Fitting an antibody to an acidic and aromatic site on U1-hexatoxin-Iw1e

A site that mixes carboxylates with exposed hydrophobic side chains poses an awkward problem. Covering the oily surface is favorable, but stripping water from a neighboring acid is costly unless the binder supplies a charge or hydrogen bond in return. An antibody Fv faced this problem on U1-hexatoxin-Iw1e, from Illawarra wisharti. Every structure and binding outcome described here was predicted by computation rather than measured.

Target sequence: EQCGDKVCGEGTCCSEFPVVHCRELGIVDDLCMSPGETTDSGRYLFFCPCETGLRCDKNDWTCKQDSS

Starting antibody: VH: QVQLVESGGGVVRPGRSLRLSCAASGFTFSDYAMNWVRQAPGKGLEWVAYISRNSARIYYRDSVKGRFTISRDDSKNTLYLQMNSLRTEDTAVYYCARKGKGEDPSGKILRGLDVWGLGTTVTVSS VL: DIVMTQSPLSLSVTPGEPASISCRSSQSLQVAPNLNLLDWYLQKPGHSPQLLIYLASNRFSGVPDRFSGSGSGTEYTLKISRVEAEDVGVYYCMQHFDKKVTFGQGTKLEIK

Co-folded model of the target and the binder:
Amino acid sequence: EQCGDKVCGEGTCCSEFPVVHCRELGIVDDLCMSPGETTDSGRYLFFCPCETGLRCDKNDWTCKQDSS
Amino acid sequence: QVQLVESGGGVVRPGRSLRLSCAASGFTFSDYAMNWVRQAPGKGLEWVAYISRNSARIYYRDSVKGRFTISRDDSKNTLYLQMNSLRTEDTAVYYCARKGKGEDPSGKILRGLDVWGLGTTVTVSS
Amino acid sequence: DIVMTQSPLSLSVTPGEPASISCRSSQSLQVAPNLNLLDWYLQKPGHSPQLLIYLASNRFSGVPDRFSGSGSGTEYTLKISRVEAEDVGVYYCMQHFDKKVTFGQGTKLEIK
């Protein structure tokens, strides 16, 4: 993913705040955004989506394991 | 009772090593991120290190990076801090602290350091 | 690192009177209109710290309702509506916008 002067690698996303930078995807209990909930520029404002296999819980906006 | 108990503090000369332990009980230790926080005599609180669940993410304050190693053994419900190349400015009481999660009884999201240990004293002196 | 600055650093209060402690951060801790990544802790004499307020305004379990937190962005306030003898100790704000958390210098509260 293009992010300012860099390309964000696997396990990261492009985040805007406090400056445009690559931020780690959320692990369990991290604050998160849902995939695609970006600004108009296609960047995430503060926190990234969760790592593969986790979901961003819309009630508390933290990463959870998928329920079985 | 949810409890954290530190041990392993002592008096050592500069350049030596100590290993701190934090024994957890009364909760599922493997579910929580953990922190070390220290307090020099007569001074304020200073964060030292963080370790996530499964040791997936580890962070240090700059002044201890390369000298201290945080780790955890979930089978023993124990958090560790290996402190190498100790300096006089590392003299402090060391606390372990649990990062809270989930909702409090009122339904609000809990995110603070909600359980703290009693502390163990490290003194580094010539 | 995000710098947290408290004022006053020391405070002497008559029992039953209000107290107010300020905390300012070197960058905004606000990530949504009602989501500010700032906590307050109390360390009573001879004890380890304890959580009082999380996310700027939420009282932790067991904390009396005379404690309240407010603020947003870079400025936050802890208030005690009626100070009691058990409130003596050092109060710290802490940011957790980063995983590398930082504390304010502390505010010592004493009874006159």

The prefixes H: and L: mark the antibody's heavy and light chains, and residues without a prefix belong to the target. Numbering runs sequentially along each chain and follows no antibody scheme.

In the starting model, the heavy chain met most of the acids. H:Arg53 and H:Lys101 formed salt bridges with Asp29, while H:Arg57 paired with Glu24 and Glu51, lay against Ile27 and hydrogen-bonded to the Leu25 backbone. On the light chain, L:Val31, L:Leu37 and L:Phe97 covered a hydrophobic patch made of Phe17, Leu31, Phe46 and Phe47. This design served as the first lead, and a script made each candidate by changing the current lead.

Candidate 1 introduced H:p.Ile109Pro and L:p.Leu35Met, and it outperformed the starting design in silico. H:Ile109, in CDR-H3, had rested against Asp60, whereas the proline had no lasting partner. L:Met35 grazed Leu31, where the leucine had made no steady contact. These small shifts did not explain the gain. Both changes were carried forward.

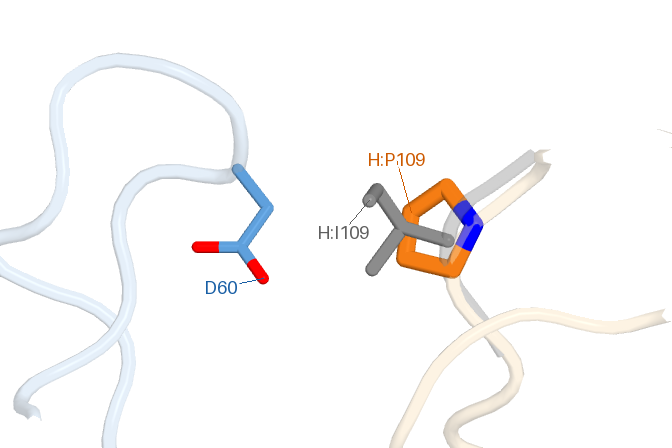
H:p.Ile109Pro beside target Asp60, with the old side chain in gray, the new one in orange and the target in blue. Each close-up shows one of several predicted models, with close polar atoms joined by dashes; some don't hold up in repeat predictions, and the text doesn't count them.

Candidate 2, with L:p.Ala32Leu and L:p.Pro33Glu, roughly matched the current lead in silico. Neither original CDR-L1 residue had engaged the target. The leucine now lay against Met33 and Phe46, and the glutamate touched and hydrogen-bonded to Trp61. Added contacts thus brought no clear benefit, and the changes were dropped.

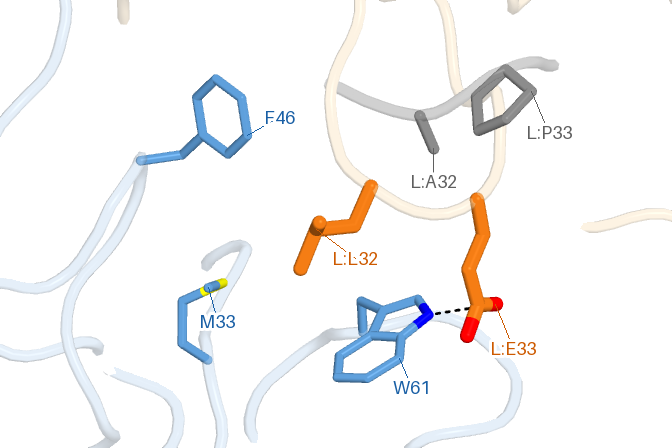
L:p.Ala32Leu and L:p.Pro33Glu with target Met33, Phe46 and Trp61.

Candidate 3 combined H:p.Asp31Lys, H:p.Tyr59Arg and L:p.Ser28Gly, and it underperformed in silico. The hydrogen bond from H:Tyr59 to Glu24 became a salt bridge, H:Lys31 stayed at the fringe of Asp29, and the glycine lost the serine's faint contact with Phe17. Since H:Arg57 already paired with Glu24, another cation there may have been redundant.

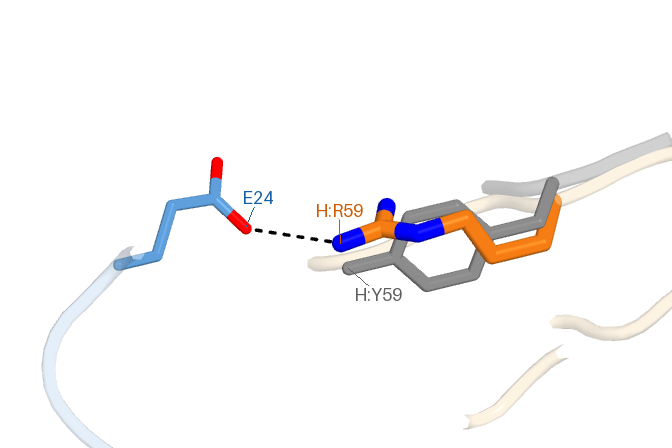
H:p.Tyr59Arg near target Glu24, with the old binder superimposed on the new pose.

Candidate 4 carried H:p.Tyr59Asn, L:p.Gln27Phe, L:p.Val31Phe and L:p.Leu37Tyr, and it underperformed by a wide margin in silico. In the current lead, H:Tyr59 bonded to Glu24, L:Gln27 touched Pro18, L:Val31 met Phe46 and Phe47, and L:Leu37 met Leu31 and Phe47. The candidate could not be placed reliably, so its contacts were unknown. The aromatic rings may have crowded a patch already fitted by smaller side chains.

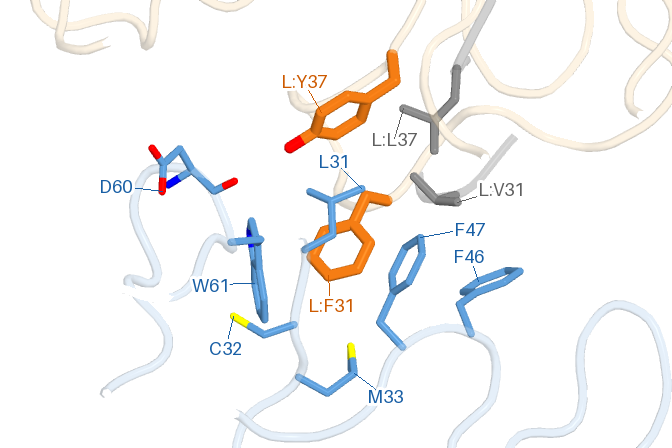
L:p.Val31Phe and L:p.Leu37Tyr amid target residues including Leu31, Phe46 and Phe47.

With H:p.Asp31Arg and H:p.Arg57Lys, candidate 5 greatly underperformed in silico and gave no dependable binding geometry. H:Asp31 had only brushed Asp29, but H:Arg57, in CDR-H2, had linked Glu24, Glu51 and the Leu25 backbone. Lysine retains the charge but lacks arginine's flat guanidinium group, which donates hydrogen bonds in several directions. That was a plausible cause, although the change was not tested alone.

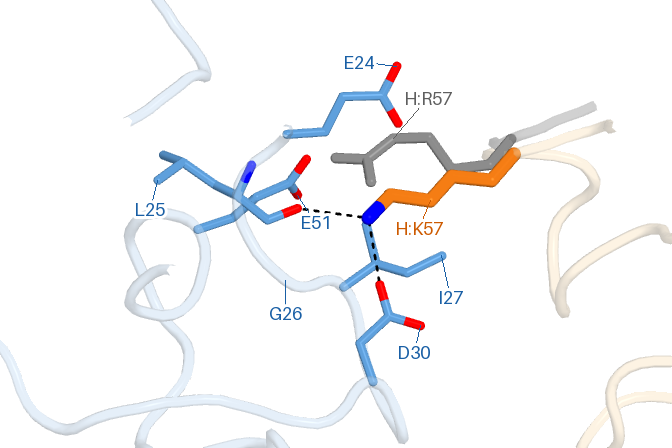
H:p.Arg57Lys among target residues including Glu24, Leu25, Ile27 and Glu51.

Candidate 6 brought together H:p.Arg57Asn, H:p.Arg111Lys, L:p.Gln27Glu and L:p.Ala32Ile, and it underperformed in silico. Its position on the target was uncertain. The changes put at risk the H:Arg57 network, the hydrogen bond from H:Arg111 to the Asp29 backbone and the L:Gln27 contact with Pro18, while L:Ala32 had no partner to lose. A short, neutral asparagine could not have reproduced the salt bridges.

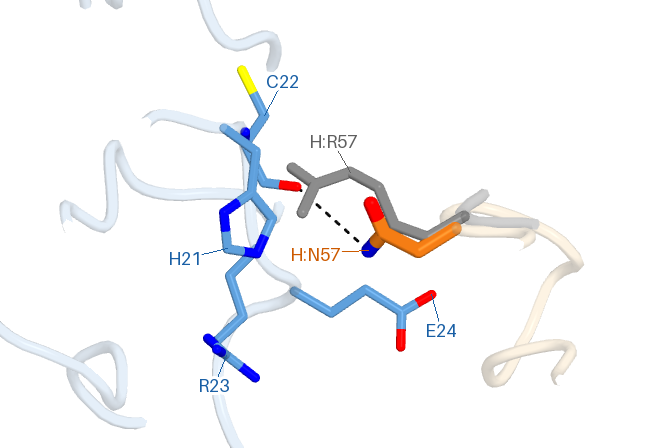
H:p.Arg57Asn near target His21, Cys22, Arg23 and Glu24, with the old binder overlaid on the new pose.

Candidate 7 carried H:p.Ala56Arg, H:p.Glu103Leu, L:p.Asn34Asp and L:p.Lys99His, and it outperformed the current lead in silico. Where H:Ala56 had hardly reached Ile27, the arginine lay along it and took over the Glu51 salt bridge from H:Arg57. H:Leu103 settled against Asp60, which the like-charged glutamate had not engaged. L:His99 replaced the lysine's salt bridge to Asp30 with a hydrogen bond, L:Asp34 remained off the interface, and the unchanged L:Asp98 gained a salt bridge to Arg23. Better charge matching probably helped, though no single change could be credited. All four were kept.

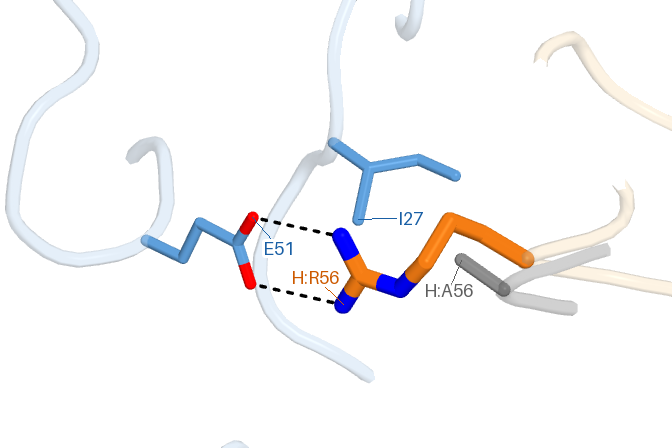
H:p.Ala56Arg with target Ile27 and Glu51.

Candidate 8, bearing H:p.Arg53Ile, L:p.Asn36Leu and L:p.His96Glu, underperformed in silico. The isoleucine preserved the arginine's contact with Val28 but lost its salt bridge to Asp29. Neither light-chain position engaged the target before or after. Elsewhere, H:Tyr59 lost its bond to Glu24, L:Gln27 left Pro18 and L:Asp98 parted from Arg23, suggesting a broader disturbance of the loops.

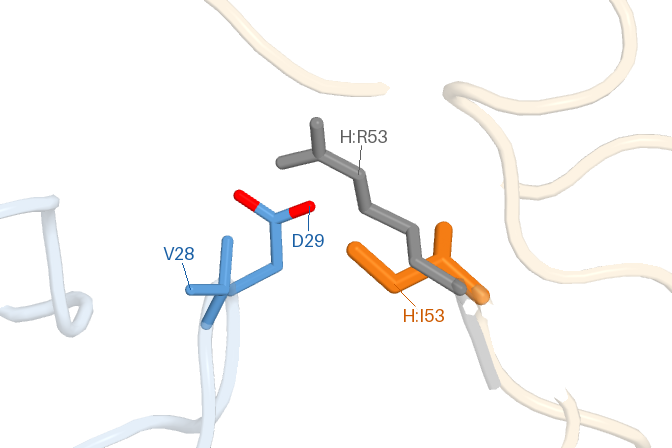
H:p.Arg53Ile with target Val28 and Asp29.

Candidate 9 introduced H:p.Asn54Gly and L:p.Ala32Gly, and it slightly outperformed the current lead in silico. Neither position had a stable target contact in either model, so the contacts offered no explanation. Glycine may have let CDR-H2 and CDR-L1 relax a little. Both changes were retained.

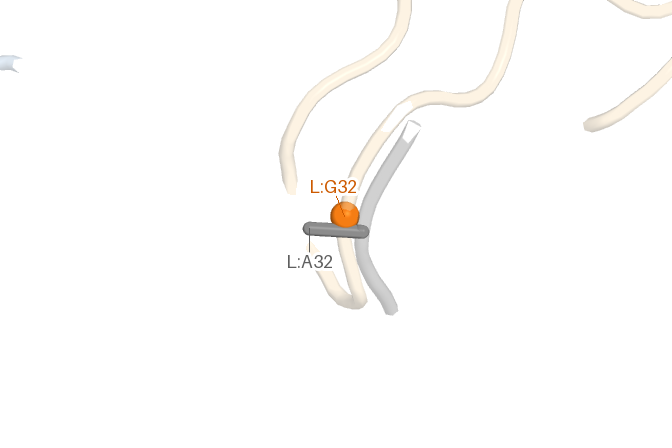
L:p.Ala32Gly, with no target residue near enough to draw.

Candidate 10 combined the reversions H:p.Arg56Ala and L:p.Asp34Asn with H:p.Ile58Lys and L:p.Val101Leu, and it underperformed in silico. The alanine only skimmed Ile27, and pairing with Glu51 fell back to H:Arg57. The other changed positions remained off the interface, but L:Met35 lost Leu31 and L:Asp98 lost Arg23. The result was consistent with a benefit from giving Glu51 its own arginine.

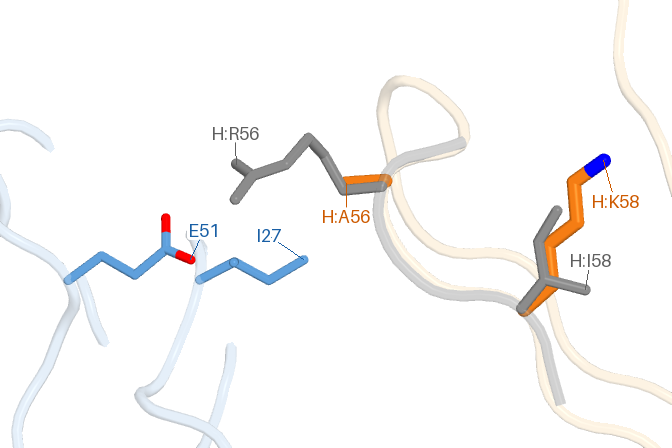
H:p.Arg56Ala and H:p.Ile58Lys with target Ile27 and Glu51.

With H:p.Lys101Asn, L:p.Val31Met and L:p.His99Asn, candidate 11 underperformed heavily in silico, and no trustworthy pose emerged. H:Lys101 had paired with Asp29, L:Val31 had sat against Phe46 and Phe47, and L:His99 had by then been only lightly touching Asp30. Losing a cation or replacing compact valine with long, flexible methionine could each have hurt.

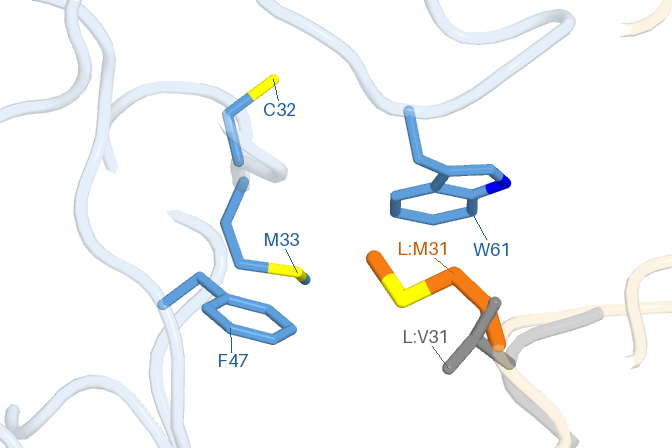
L:p.Val31Met near target Cys32, Met33, Phe47 and Trp61, with the old binder superimposed on the new pose.

Candidate 12 carried H:p.Lys101His, H:p.Arg111Ile and L:p.Phe97Leu, and it greatly underperformed in silico. The model could not settle on a placement. The heavy-chain changes removed cations that had held the side chain and backbone of Asp29, and histidine is mostly uncharged at neutral pH. In CDR-L3, leucine replaced a ring that had nestled among Phe17, Phe46 and Phe47. Both the polar and the hydrophobic regions may have suffered.

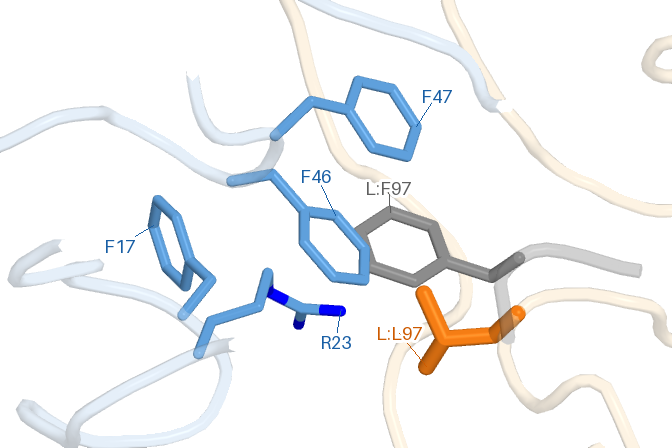
L:p.Phe97Leu with target Phe17, Arg23, Phe46 and Phe47.

Candidate 13 joined H:p.Arg56Asn and H:p.Arg57Tyr to L:p.Gln27Phe and L:p.Val31Phe, and it underperformed by a large margin in silico. Its pose was too uncertain to read. Neutral residues replaced the arginines that had served Glu51, Glu24 and, by this stage, Asp30. Phenylalanines replaced smaller residues facing Phe17, Pro18, Phe46 and Phe47, so crowding may have compounded the loss of charge.

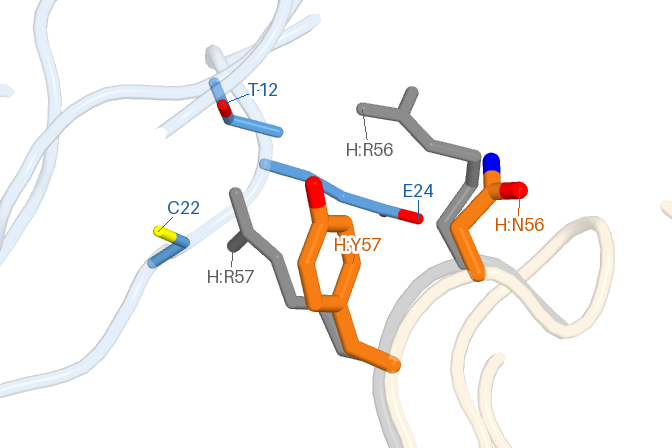
H:p.Arg57Tyr and H:p.Arg56Asn near target Thr12, Cys22 and Glu24, with the old binder overlaid on the new pose.

Candidate 14, with L:p.Leu37Lys and L:p.Phe97Met, underperformed severely in silico and could not be positioned with confidence. L:Leu37 had covered Leu31 and Phe47, and L:Phe97 had met the phenylalanine cluster. Lysine would be costly to bury in such a nonpolar spot, and methionine lacks a flat aromatic face, so either could have been responsible.

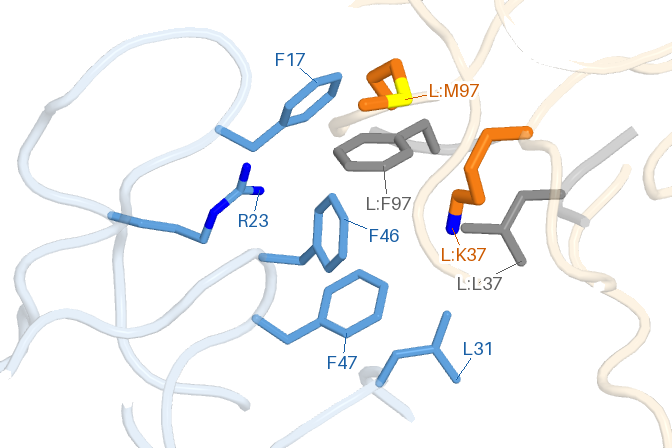
L:p.Phe97Met and L:p.Leu37Lys with target Phe17, Arg23, Leu31, Phe46 and Phe47.

Candidate 15 introduced H:p.Arg56Asn, H:p.Pro109His and L:p.Gln27Met, and it greatly underperformed in silico. The asparagine still touched Ile27 but gave up the Glu51 salt bridge, and H:Arg57 turned to Glu51 at the expense of Asp30. H:His109 leaned on Thr62, whereas the proline had grazed Asp60. L:Met27 kept the glutamine's contacts with Phe17 and Pro18, while L:Phe97 lost Phe47. A lone arginine seemed unable to serve all the nearby acids, although that might not account for the whole decline.

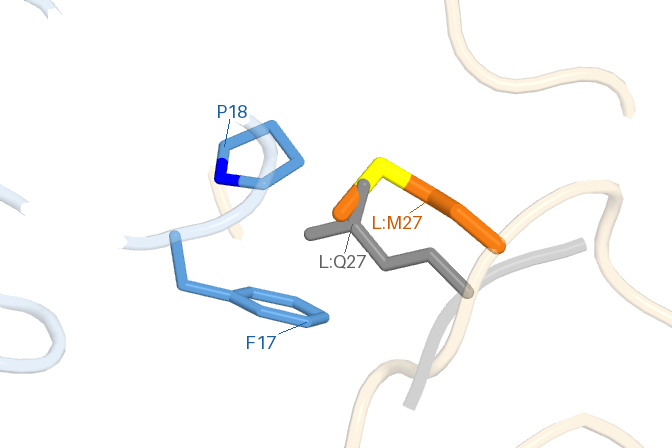
L:p.Gln27Met with target Phe17 and Pro18.

Pairing H:p.Arg57Ile with L:p.Asp98Gln, candidate 16 underperformed heavily in silico and yielded no reliable complex. H:Arg57 had bridged Glu24 and Asp30 and bonded to the Leu25 backbone, none of which an isoleucine side chain can do. Glutamine likewise lacked the charge with which L:Asp98 had paired with Arg23. Lost charge complementarity was the likely cause.

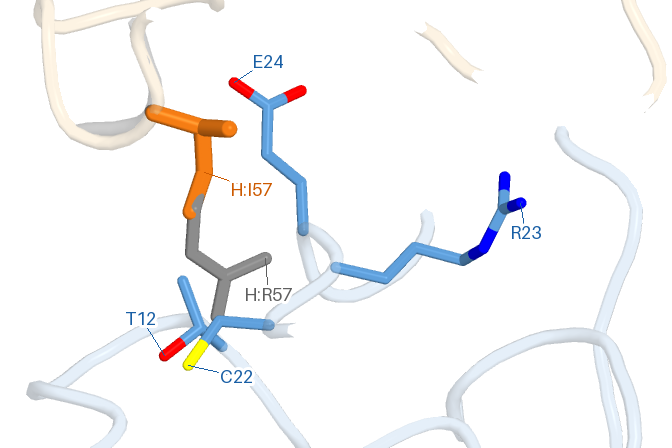
H:p.Arg57Ile near target Thr12, Cys22, Arg23 and Glu24, with the old binder superimposed on the new pose.

Candidate 17 carried H:p.Asp31Glu and H:p.Gly100Ala, and it performed about on a par with the current lead in silico. The longer acid still only brushed Asp29, and the alanine, like the glycine, had no steady partner. CDR-H3 gained contacts with Asn59 and Asp60, while H:Arg111 released Asp29 and Leu31 and L:Met35 also left Leu31. Gains and losses apparently cancelled, and neither change was kept.

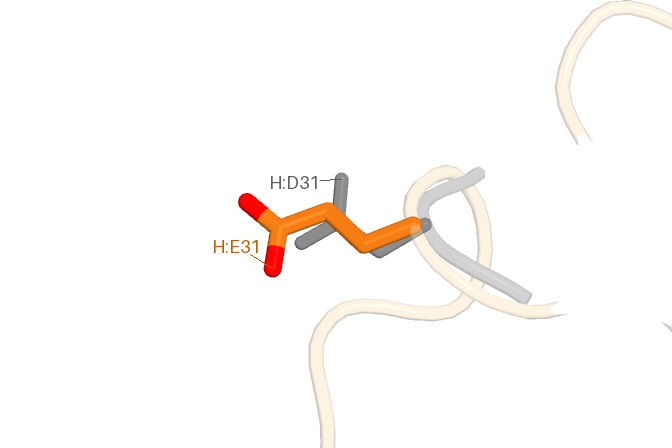
H:p.Asp31Glu, with no target residue near enough to draw.

Candidate 18 combined H:p.Arg53Ile, H:p.Ile58Met and L:p.Val101Leu, and it slightly outperformed the current lead in silico. H:Arg53 had touched Val28 and paired with Asp29, whereas the isoleucine simply rested against Asp29. H:Lys101 also lost its salt bridge to that acid, but H:Lys99 and H:Arg111 formed new ones. The other changed positions stayed off the interface. This handover, absent in candidate 8, may explain why the same isoleucine was tolerated here. All three changes were kept.

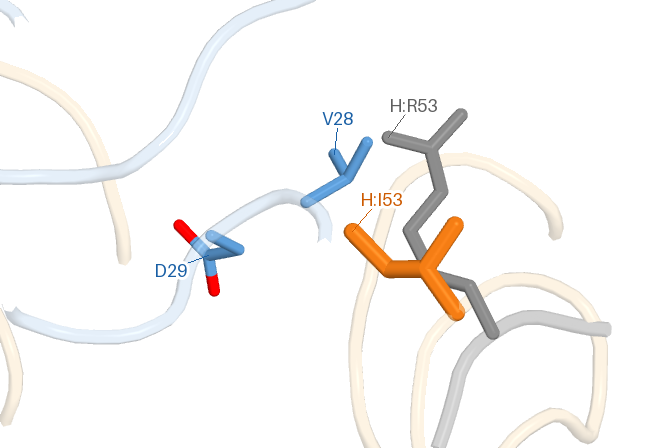
H:p.Arg53Ile beside target Val28 and Asp29.

Candidate 18 was the best design overall, accumulating the changes of candidates 1, 7, 9 and 18. It far outperformed the starting antibody in silico, although its interface was predicted with only moderate confidence.

Final antibody: VH: QVQLVESGGGVVRPGRSLRLSCAASGFTFSDYAMNWVRQAPGKGLEWVAYISIGSRRMYYRDSVKGRFTISRDDSKNTLYLQMNSLRTEDTAVYYCARKGKGLDPSGKPLRGLDVWGLGTTVTVSS VL: DIVMTQSPLSLSVTPGEPASISCRSSQSLQVGPDMNLLDWYLQKPGHSPQLLIYLASNRFSGVPDRFSGSGSGTEYTLKISRVEAEDVGVYYCMQHFDHKLTFGQGTKLEIK

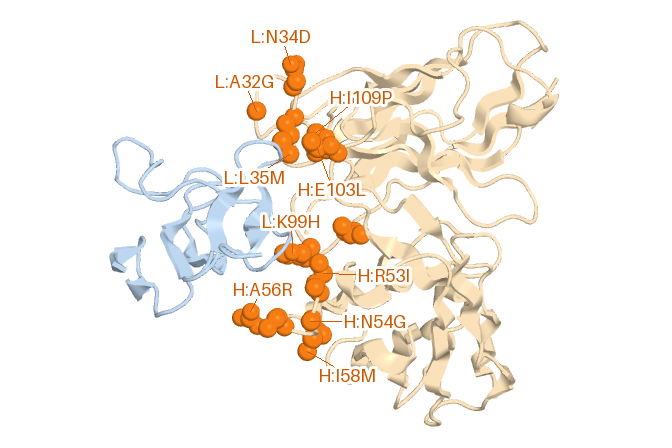
The whole final complex, with the target in pale blue, the binder in pale orange and side chains that differ from the start as orange spheres.

On the acidic side of this target, the predictions favored long cationic side chains: H:Arg56 for Glu51 and H:Arg57 for Glu24, Asp30 and the Leu25 backbone, with both lying against Ile27 and H:Tyr59 bonding to Glu24. Asp29 kept cationic partners in every lead, though their identity could vary, ending with H:Lys99 and H:Arg111. The favored design also placed uncharged H:Leu103 and H:Pro109 beside Asp60, acidic L:Asp98 opposite Arg23 and polar L:His99 at Asp30.

On the hydrophobic side, the predictions favored modest aliphatic residues at L:Val31 and L:Leu37 and an aromatic ring at L:Phe97, with L:Gln27 against Phe17 and Pro18. They disfavored candidates that put extra bulk or charge into this patch, removed H:Arg56, or replaced H:Arg57, even with lysine. Because every candidate carried several changes, these preferences remained inferences about predicted binding.